# Substitutions in a nanobody modelled against Mak3

The target is the response regulatory domain of Mak3, a peroxide stress-activated histidine kinase from Schizosaccharomyces pombe.

Target sequence: KILIAEDNPIVRMTLKKQLEHLGMDVDAAEDGKETLQIFESHPDNYYQVCFVDYHMPVYDGLEVTRRMRKIERKHGCAPLPIFALTADMQPTMETQFQEVGITHYLSKPFKKETLIKMLLQYL

Starting nanobody (VHH, 122 residues): QVQLVETGGGLVQAGGSLRLSCAASGNVSSILTMGWYRQAPGKQRELVAAILNPRLIEYADSVQGRFTISRDNAKNAVYLQMNSLTPEDTAVYFCNARVYDLDRGGVIDNYWGQGTQVTVSS

Predicted starting complex, target first:
Amino acid sequence: KILIAEDNPIVRMTLKKQLEHLGMDVDAAEDGKETLQIFESHPDNYYQVCFVDYHMPVYDGLEVTRRMRKIERKHGCAPLPIFALTADMQPTMETQFQEVGITHYLSKPFKKETLIKMLLQYL
Amino acid sequence: QVQLVETGGGLVQAGGSLRLSCAASGNVSSILTMGWYRQAPGKQRELVAAILNPRLIEYADSVQGRFTISRDNAKNAVYLQMNSLTPEDTAVYFCNARVYDLDRGGVIDNYWGQGTQVTVSS
Repeated sequence: KILIAEDNPIVRMTLKKQLEHLGMDVDAAEDGKETLQIFESHPDNYYQVCFVDYHMPVYDGLEVTRRMRKIERKHGCAPLPIFALTADMQPTMETQFQEVGITHYLSKPFKKETLIKMLLQYL
Repeated sequence: QVQLVETGGGLVQAGGSLRLSCAASGNVSSILTMGWYRQAPGKQRELVAAILNPRLIEYADSVQGRFTISRDNAKNAVYLQMNSLTPEDTAVYFCNARVYDLDRGGVIDNYWGQGTQVTVSS
């Protein structure tokens, strides 16, 4: 079960379709607040991977990650693999990703082969 | 716990074929990805192929087009069809399963078989 968080409706639907074509079951959120609501509405360990857009309204990908990690620590769960989606990687982002606990990042646009390799690494 | 048992290894001449099988037992409902890794003498263990489902498969570049991984969920088994073998394919081949451990907070553990020797002679 995969959770995706992306405010761009074209990117969101494209990623959802790609993952569903690979046989994954996908929930999608339009912003950081909805992402957290969906995440909290399910039992612990319900999702196995999360893709989160770096730039989102309300809570960005860093803030969503911080809040998810706080929930996981409170519940004693293993950290959900979280992949940040970014169109343009800036020099400071890698440090920010490590600080909040983002597992990896994907540059947009992303290739199907890259998705396959990352999914098999964490599933 | 999960136990993995490999079969099908052996000696084969270059250009030949072998089929490896791996059967899982124990807590098999928690198994996610299954795959094959190999380790030649003096080298690190490397991925050969991994499969979650028929649409989500990865191969090492060195085996692409020659090896085919498949999985039978009803039998909890994974297979590796190896064609056009070369001496460079000689290694111990290990079955791998990634297992979701809810008792440890959802940690994903790797389980390994004992390994089966594949030797390709020229």

The site includes the target's helical residues H21, L22, I116, K117 and L119 to Y122, with loop residues around M24, N45 and A78 and the terminal L123. Numbering is sequential along each chain, not by an antibody scheme.

All structures and binding outcomes here are computer predictions, not measurements. Each candidate makes substitutions in the running best, initially the starting nanobody, and is compared with it.

## 1. L56F

Binder L56, in CDR2, rests against target M24, I116, L119 and L120. What happens with phenylalanine in its place?

Result: Computed binding goes down, and the starting design remains the running best. The model cannot place this candidate reliably. The rigid ring may be too bulky for this hydrophobic patch.

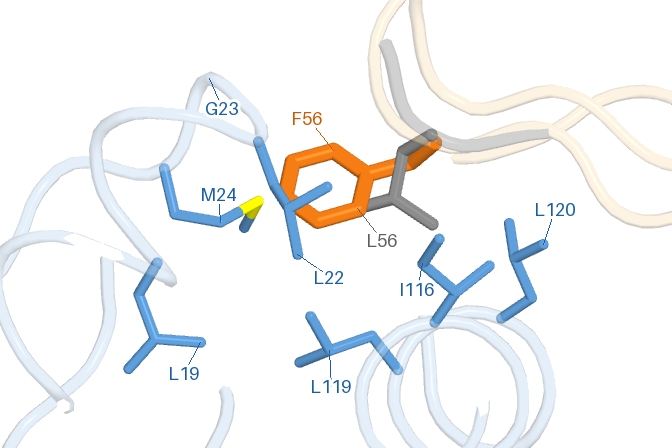
L56F, overlaid on the earlier pose near target M24, I116, L119 and L120, with the old side chain gray, the new one orange and target residues blue. Only one of the repeated predictions is pictured each time, with dashes for its possible hydrogen bonds; the text counts only contacts that most of the models share.

## 2. Y100K

In CDR3, binder Y100 lies against target N45 and hydrogen-bonds to its backbone. How does lysine compare?

Result: Y100K is predicted to strengthen binding greatly and is carried forward. K100 still touches N45 but lacks that hydrogen bond, so the contacts do not explain the gain. A flexible, charged side chain may suit this polar loop better than a ring.

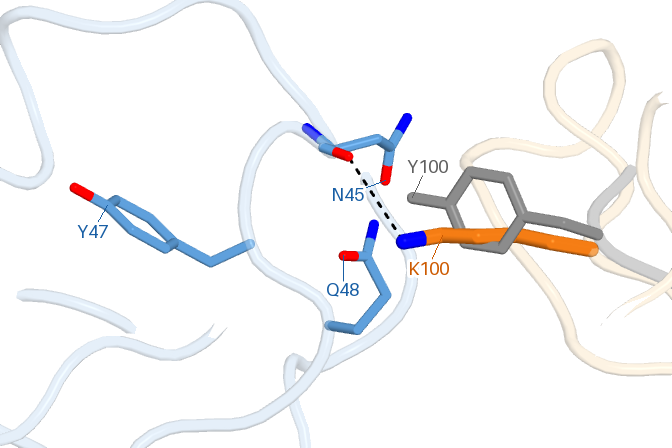
Y100K beside target N45, Y47 and Q48.

## 3. L32G, T33S and L56R

In CDR1, binder L32 touches target L123, and T33 hydrogen-bonds to that residue's backbone. Binder L56 now meets target L22, M24, I116 and L119. What follows from changing all three?

Result: The candidate ranks far lower, has no dependable pose and is dropped. Glycine removes a hydrophobic side chain, while arginine brings charge to a nonpolar patch. Either could hurt, but no single substitution can be blamed.

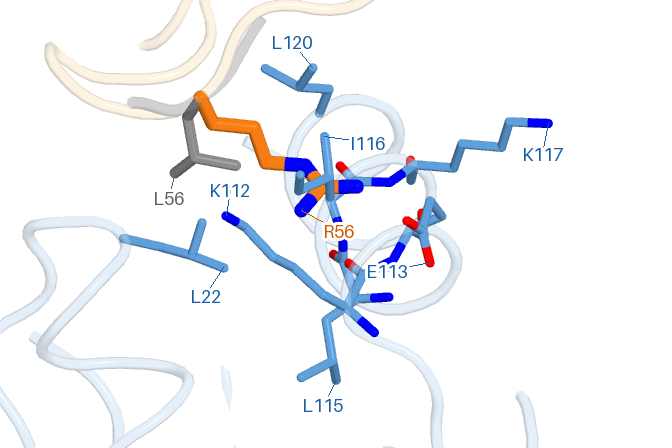
L56R, overlaid on the earlier pose near target L22, I116, K117 and L120.

## 4. L56I

Binder L56 sits among target L22, M24, I116 and L119. Does its isomer, isoleucine, make a difference?

Result: Computed binding goes up, and this becomes the running best. I56 keeps L22, M24 and I116 and trades L119 for L120. Branching closer to the backbone probably fits the patch better, without the added bulk of phenylalanine.

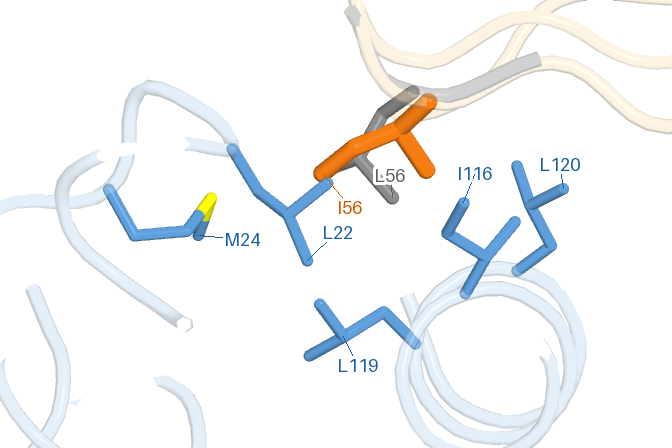
L56I among target L22, M24, I116, L119 and L120.

## 5. R55V

Binder R55, in CDR2, hydrogen-bonds to the backbone of target H21 and leans on L22. What does valine do here?

Result: By the model, this candidate is less likely to bind, so R55 stays. V55 retains the L22 contact, but the H21 bond disappears, and binder L52 loses touch with target M24. Valine's side chain cannot donate a hydrogen bond, which plausibly accounts for part of the drop.

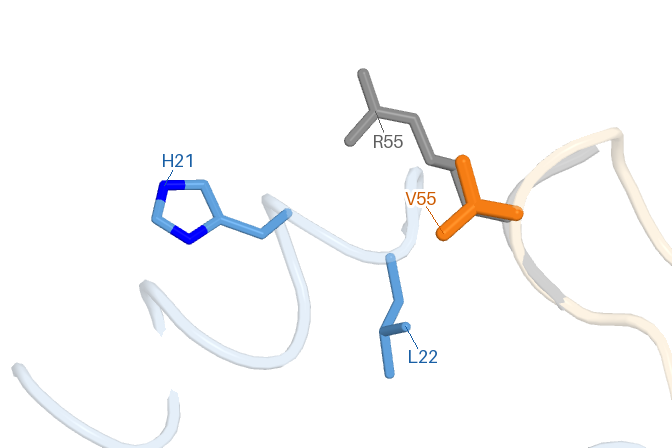
R55V beside target H21 and L22.

## 6. E58S

Binder E58, in CDR2, only grazes target K117 and L120 in the running best. What is the effect of the smaller, uncharged serine?

Result: Computed binding is essentially unchanged, and E58 is retained. S58 just brushes L120. Glutamate could in principle pair with K117, but any such attraction appears to contribute little.

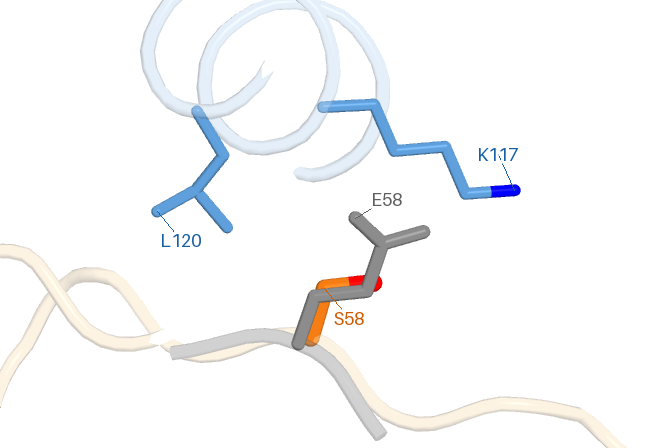
E58S near target K117 and L120.

## 7. L32I, R55Y and L102I

Binder L32 contacts target L123, R55 bonds to the H21 backbone and touches L22, and L102 in CDR3 rests on N45. How does this trio of substitutions fare?

Result: The combination is predicted to weaken binding and is set aside. I32, Y55 and I102 still touch L123, L22 and N45 respectively, but the H21 bond is gone, and binder L52 shifts from target M24 to L123. The H21 and M24 losses echo R55V, making position 55 a suspect, though it is not isolated here.

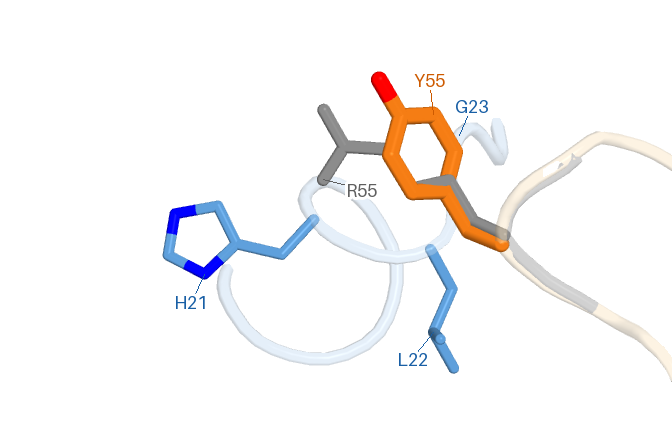
R55Y beside target H21, L22 and G23.

## 8. K100F

In the running best, binder K100 lies along target N45 and Q48 and hydrogen-bonds to Q48. What if it becomes phenylalanine?

Result: Computed binding falls steeply, so lysine stays. F100 touches both residues but makes no hydrogen bond. With tyrosine also ranking well below lysine, this loop seems to prefer a long, flexible donor to an aromatic ring.

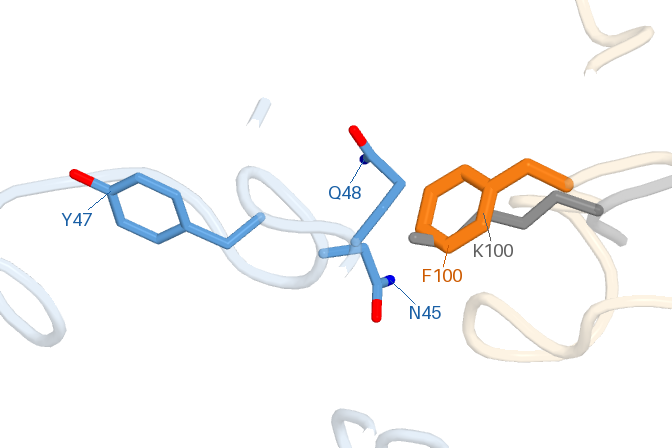
K100F beside target N45, Y47 and Q48.

## 9. I51Y

Binder I51, in CDR2, makes only glancing contact with target L120. How does the larger tyrosine perform?

Result: It ranks lower and is not adopted. Y51 has the same faint contact, so the interface offers no clear explanation. This position usually faces into a nanobody's own fold, where extra bulk could disturb CDR2.

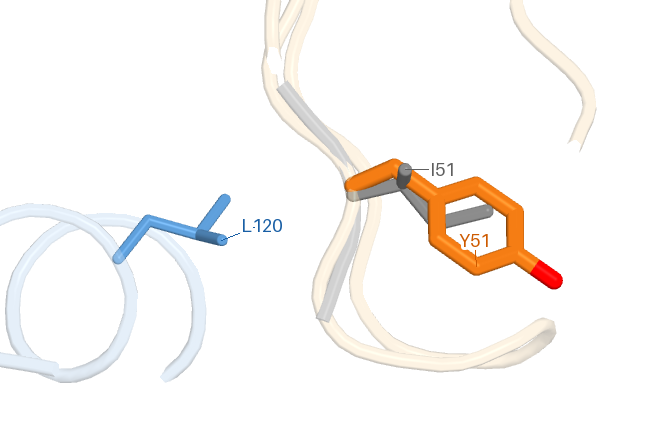
I51Y near target L120.

## 10. T33V, L102I and N110E

Binder T33 hydrogen-bonds to the backbone of target L123, L102 touches N45, and N110 in CDR3 has no lasting target contact. What do these substitutions do together?

Result: They are predicted to strengthen binding, and all three enter the running best. V33 gives up the hydrogen bond and nestles against L120 and L123, while binder R98 gains a bond to the L120 backbone. I102 only skims N45, and E110 makes no steady contact. Valine, similar to threonine in shape but nonpolar, plausibly suits the target's leucines, although credit belongs to the set.

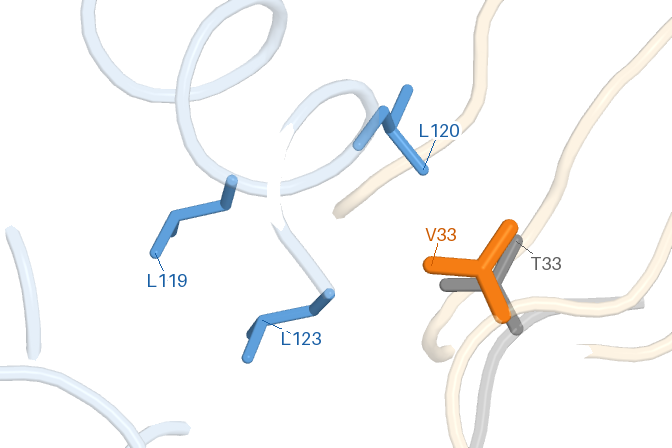
T33V beside target L119, L120 and L123.

## 11. I108F

Binder I108, in CDR3, lightly brushes target Y122. What comes of putting phenylalanine there?

Result: The candidate is much less likely to bind, by the model, and I108 stays. No trustworthy pose emerges. The faint original contact does not explain so large a change, but the ring might crowd the target or reshape CDR3.

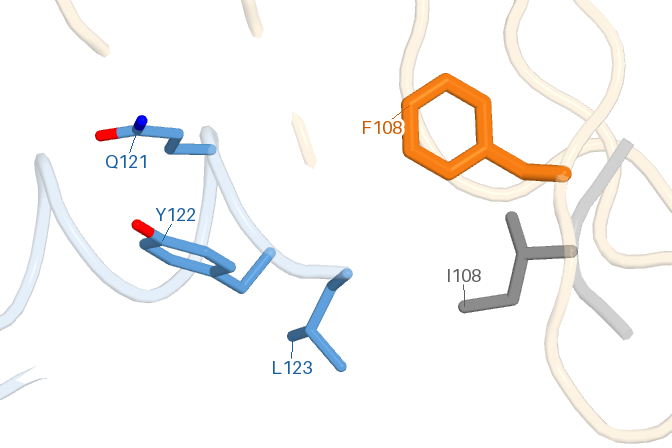
I108F near target Q121, Y122 and L123.

## 12. I51E, R98G and G105L

Binder I51 grazes target L120. In CDR3, R98 hydrogen-bonds to the backbones of target L120, Q121 and L123 and lies against L123, while G105 bonds backbone to backbone with target A78. What happens when all three change?

Result: Computed binding drops sharply, the placement is uncertain, and the running best stands. Glycine cannot replace arginine's side-chain bonds, leucine may obstruct the close approach to A78, and glutamate may put charge inside the fold. Their effects cannot be separated.

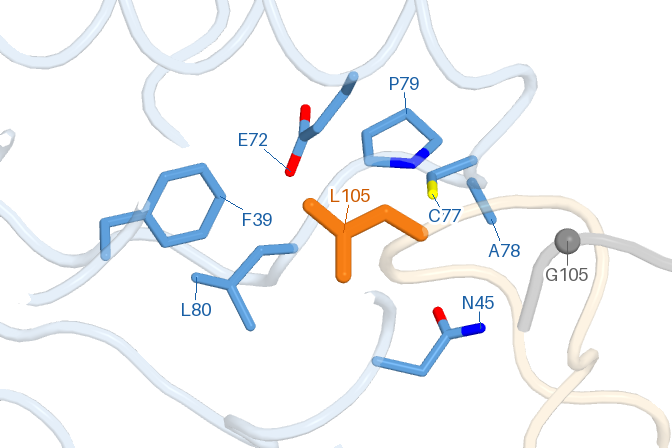
G105L, overlaid on the earlier pose near target C77, A78 and P79.

## 13. N53M, K100T and G105W

Binder N53, in CDR2, hydrogen-bonds to the backbone of target L22. Binder K100 now touches target N45 and bonds to Q48 and the Y47 backbone, while G105 pairs with A78. How does the candidate respond to these replacements?

Result: It ranks much lower, without a reliable pose, and is discarded. Methionine lacks asparagine's amide, threonine lacks lysine's reach, and tryptophan needs far more room than glycine. Any of these could contribute.

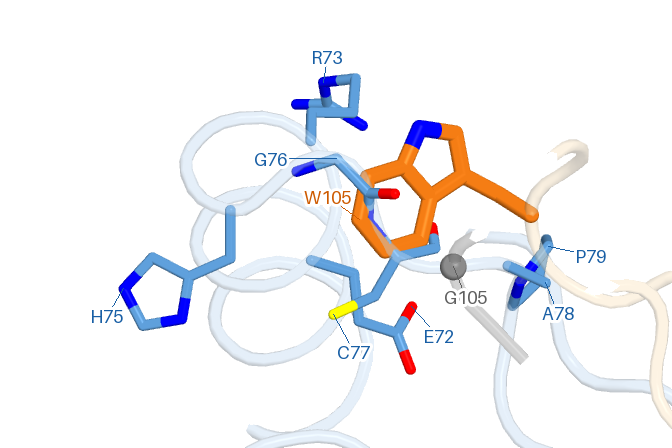
G105W, overlaid on the earlier pose near target G76, C77, A78 and P79.

## 14. L52I

Binder L52, in CDR2, sits against target M24. What does isoleucine change at this position?

Result: L52I is predicted to weaken binding, so leucine remains. I52 meets L119 and L120 instead of M24, and binder V33 loses its contact with L120. The altered branching seems to disrupt how neighbouring side chains share the patch. A swap favored at 56 need not transfer to 52.

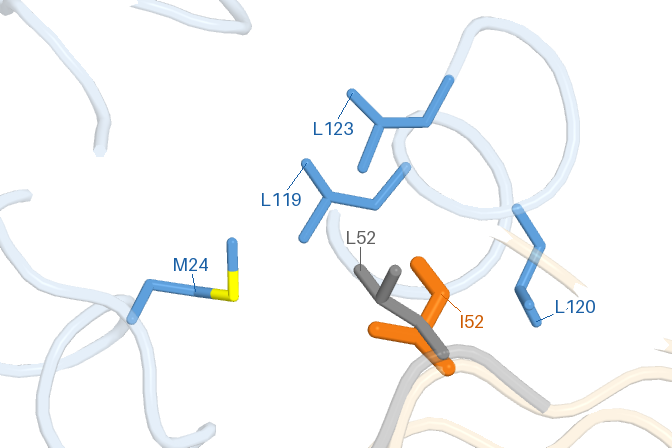
L52I among target M24, L119, L120 and L123.

## 15. L32H, I56L and R98G

Binder L32 touches target L123, I56 contacts L22, M24, I116 and L120, and R98 bonds to the L120, Q121 and L123 backbones. What is their combined replacement predicted to do?

Result: Computed binding goes far down, the model finds no convincing arrangement, and the candidate is not kept. Histidine makes position 32 more polar, and I56L undoes an earlier gain. Both candidates containing R98G rank far lower, suggesting that arginine matters, but neither tests it alone.

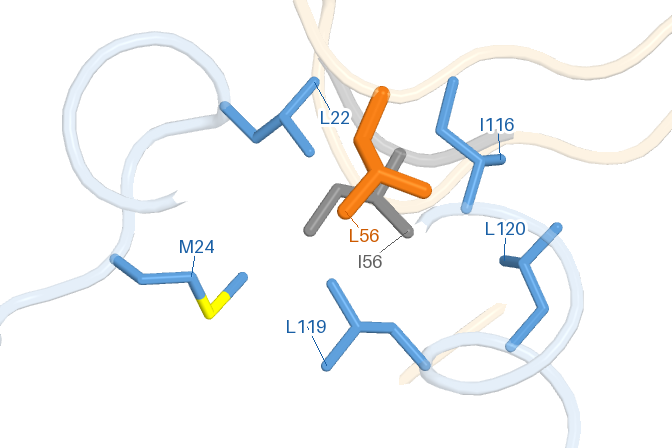
I56L among target L22, M24, I116, L119 and L120.

## What this target wants from a binder

The overall best is candidate 10, carrying T33V, L56I, Y100K, L102I and N110E. It ranks far above the start, with moderate confidence in its predicted interface.

Final sequence: QVQLVETGGGLVQAGGSLRLSCAASGNVSSILVMGWYRQAPGKQRELVAAILNPRIIEYADSVQGRFTISRDNAKNAVYLQMNSLTPEDTAVYFCNARVKDIDRGGVIDEYWGQGTQVTVSS

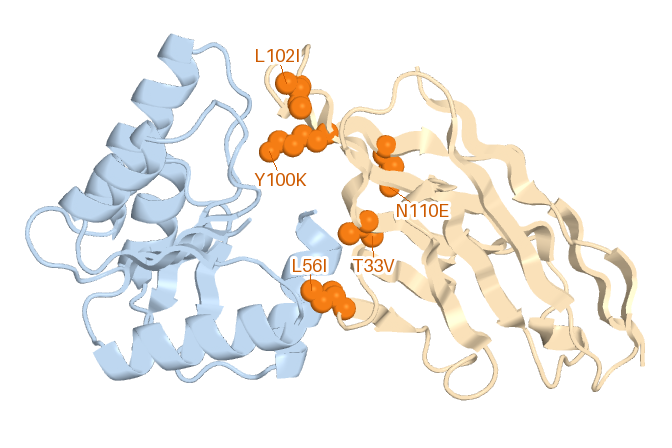
The whole final complex, with the target pale blue, the binder pale orange and side chains that differ from the start as orange spheres.

The predictions favor aliphatic side chains against the target's hydrophobic surface of L22, M24, I116, L120 and L123. Single substitutions support isoleucine at binder position 56 and leucine at 52. Binder L32 and V33 complete this surface, though they are tested only in combinations.

Around it, the predictions favor hydrogen bonds: binder K100 to target Q48 and the Y47 backbone, and R55 to the H21 backbone. The best design also bonds N53 to target L22, R98 to L120, Q121 and L123, and G105 to A78, all through the target's backbone. These are worth preserving, although their individual contributions are unresolved.

Binder position 58 tolerates serine. The predictions argue against aromatic rings at 51, 56, 100 and 108 and valine at 55, and, less directly, against charge at 56, glycine at 98 or bulk at 105.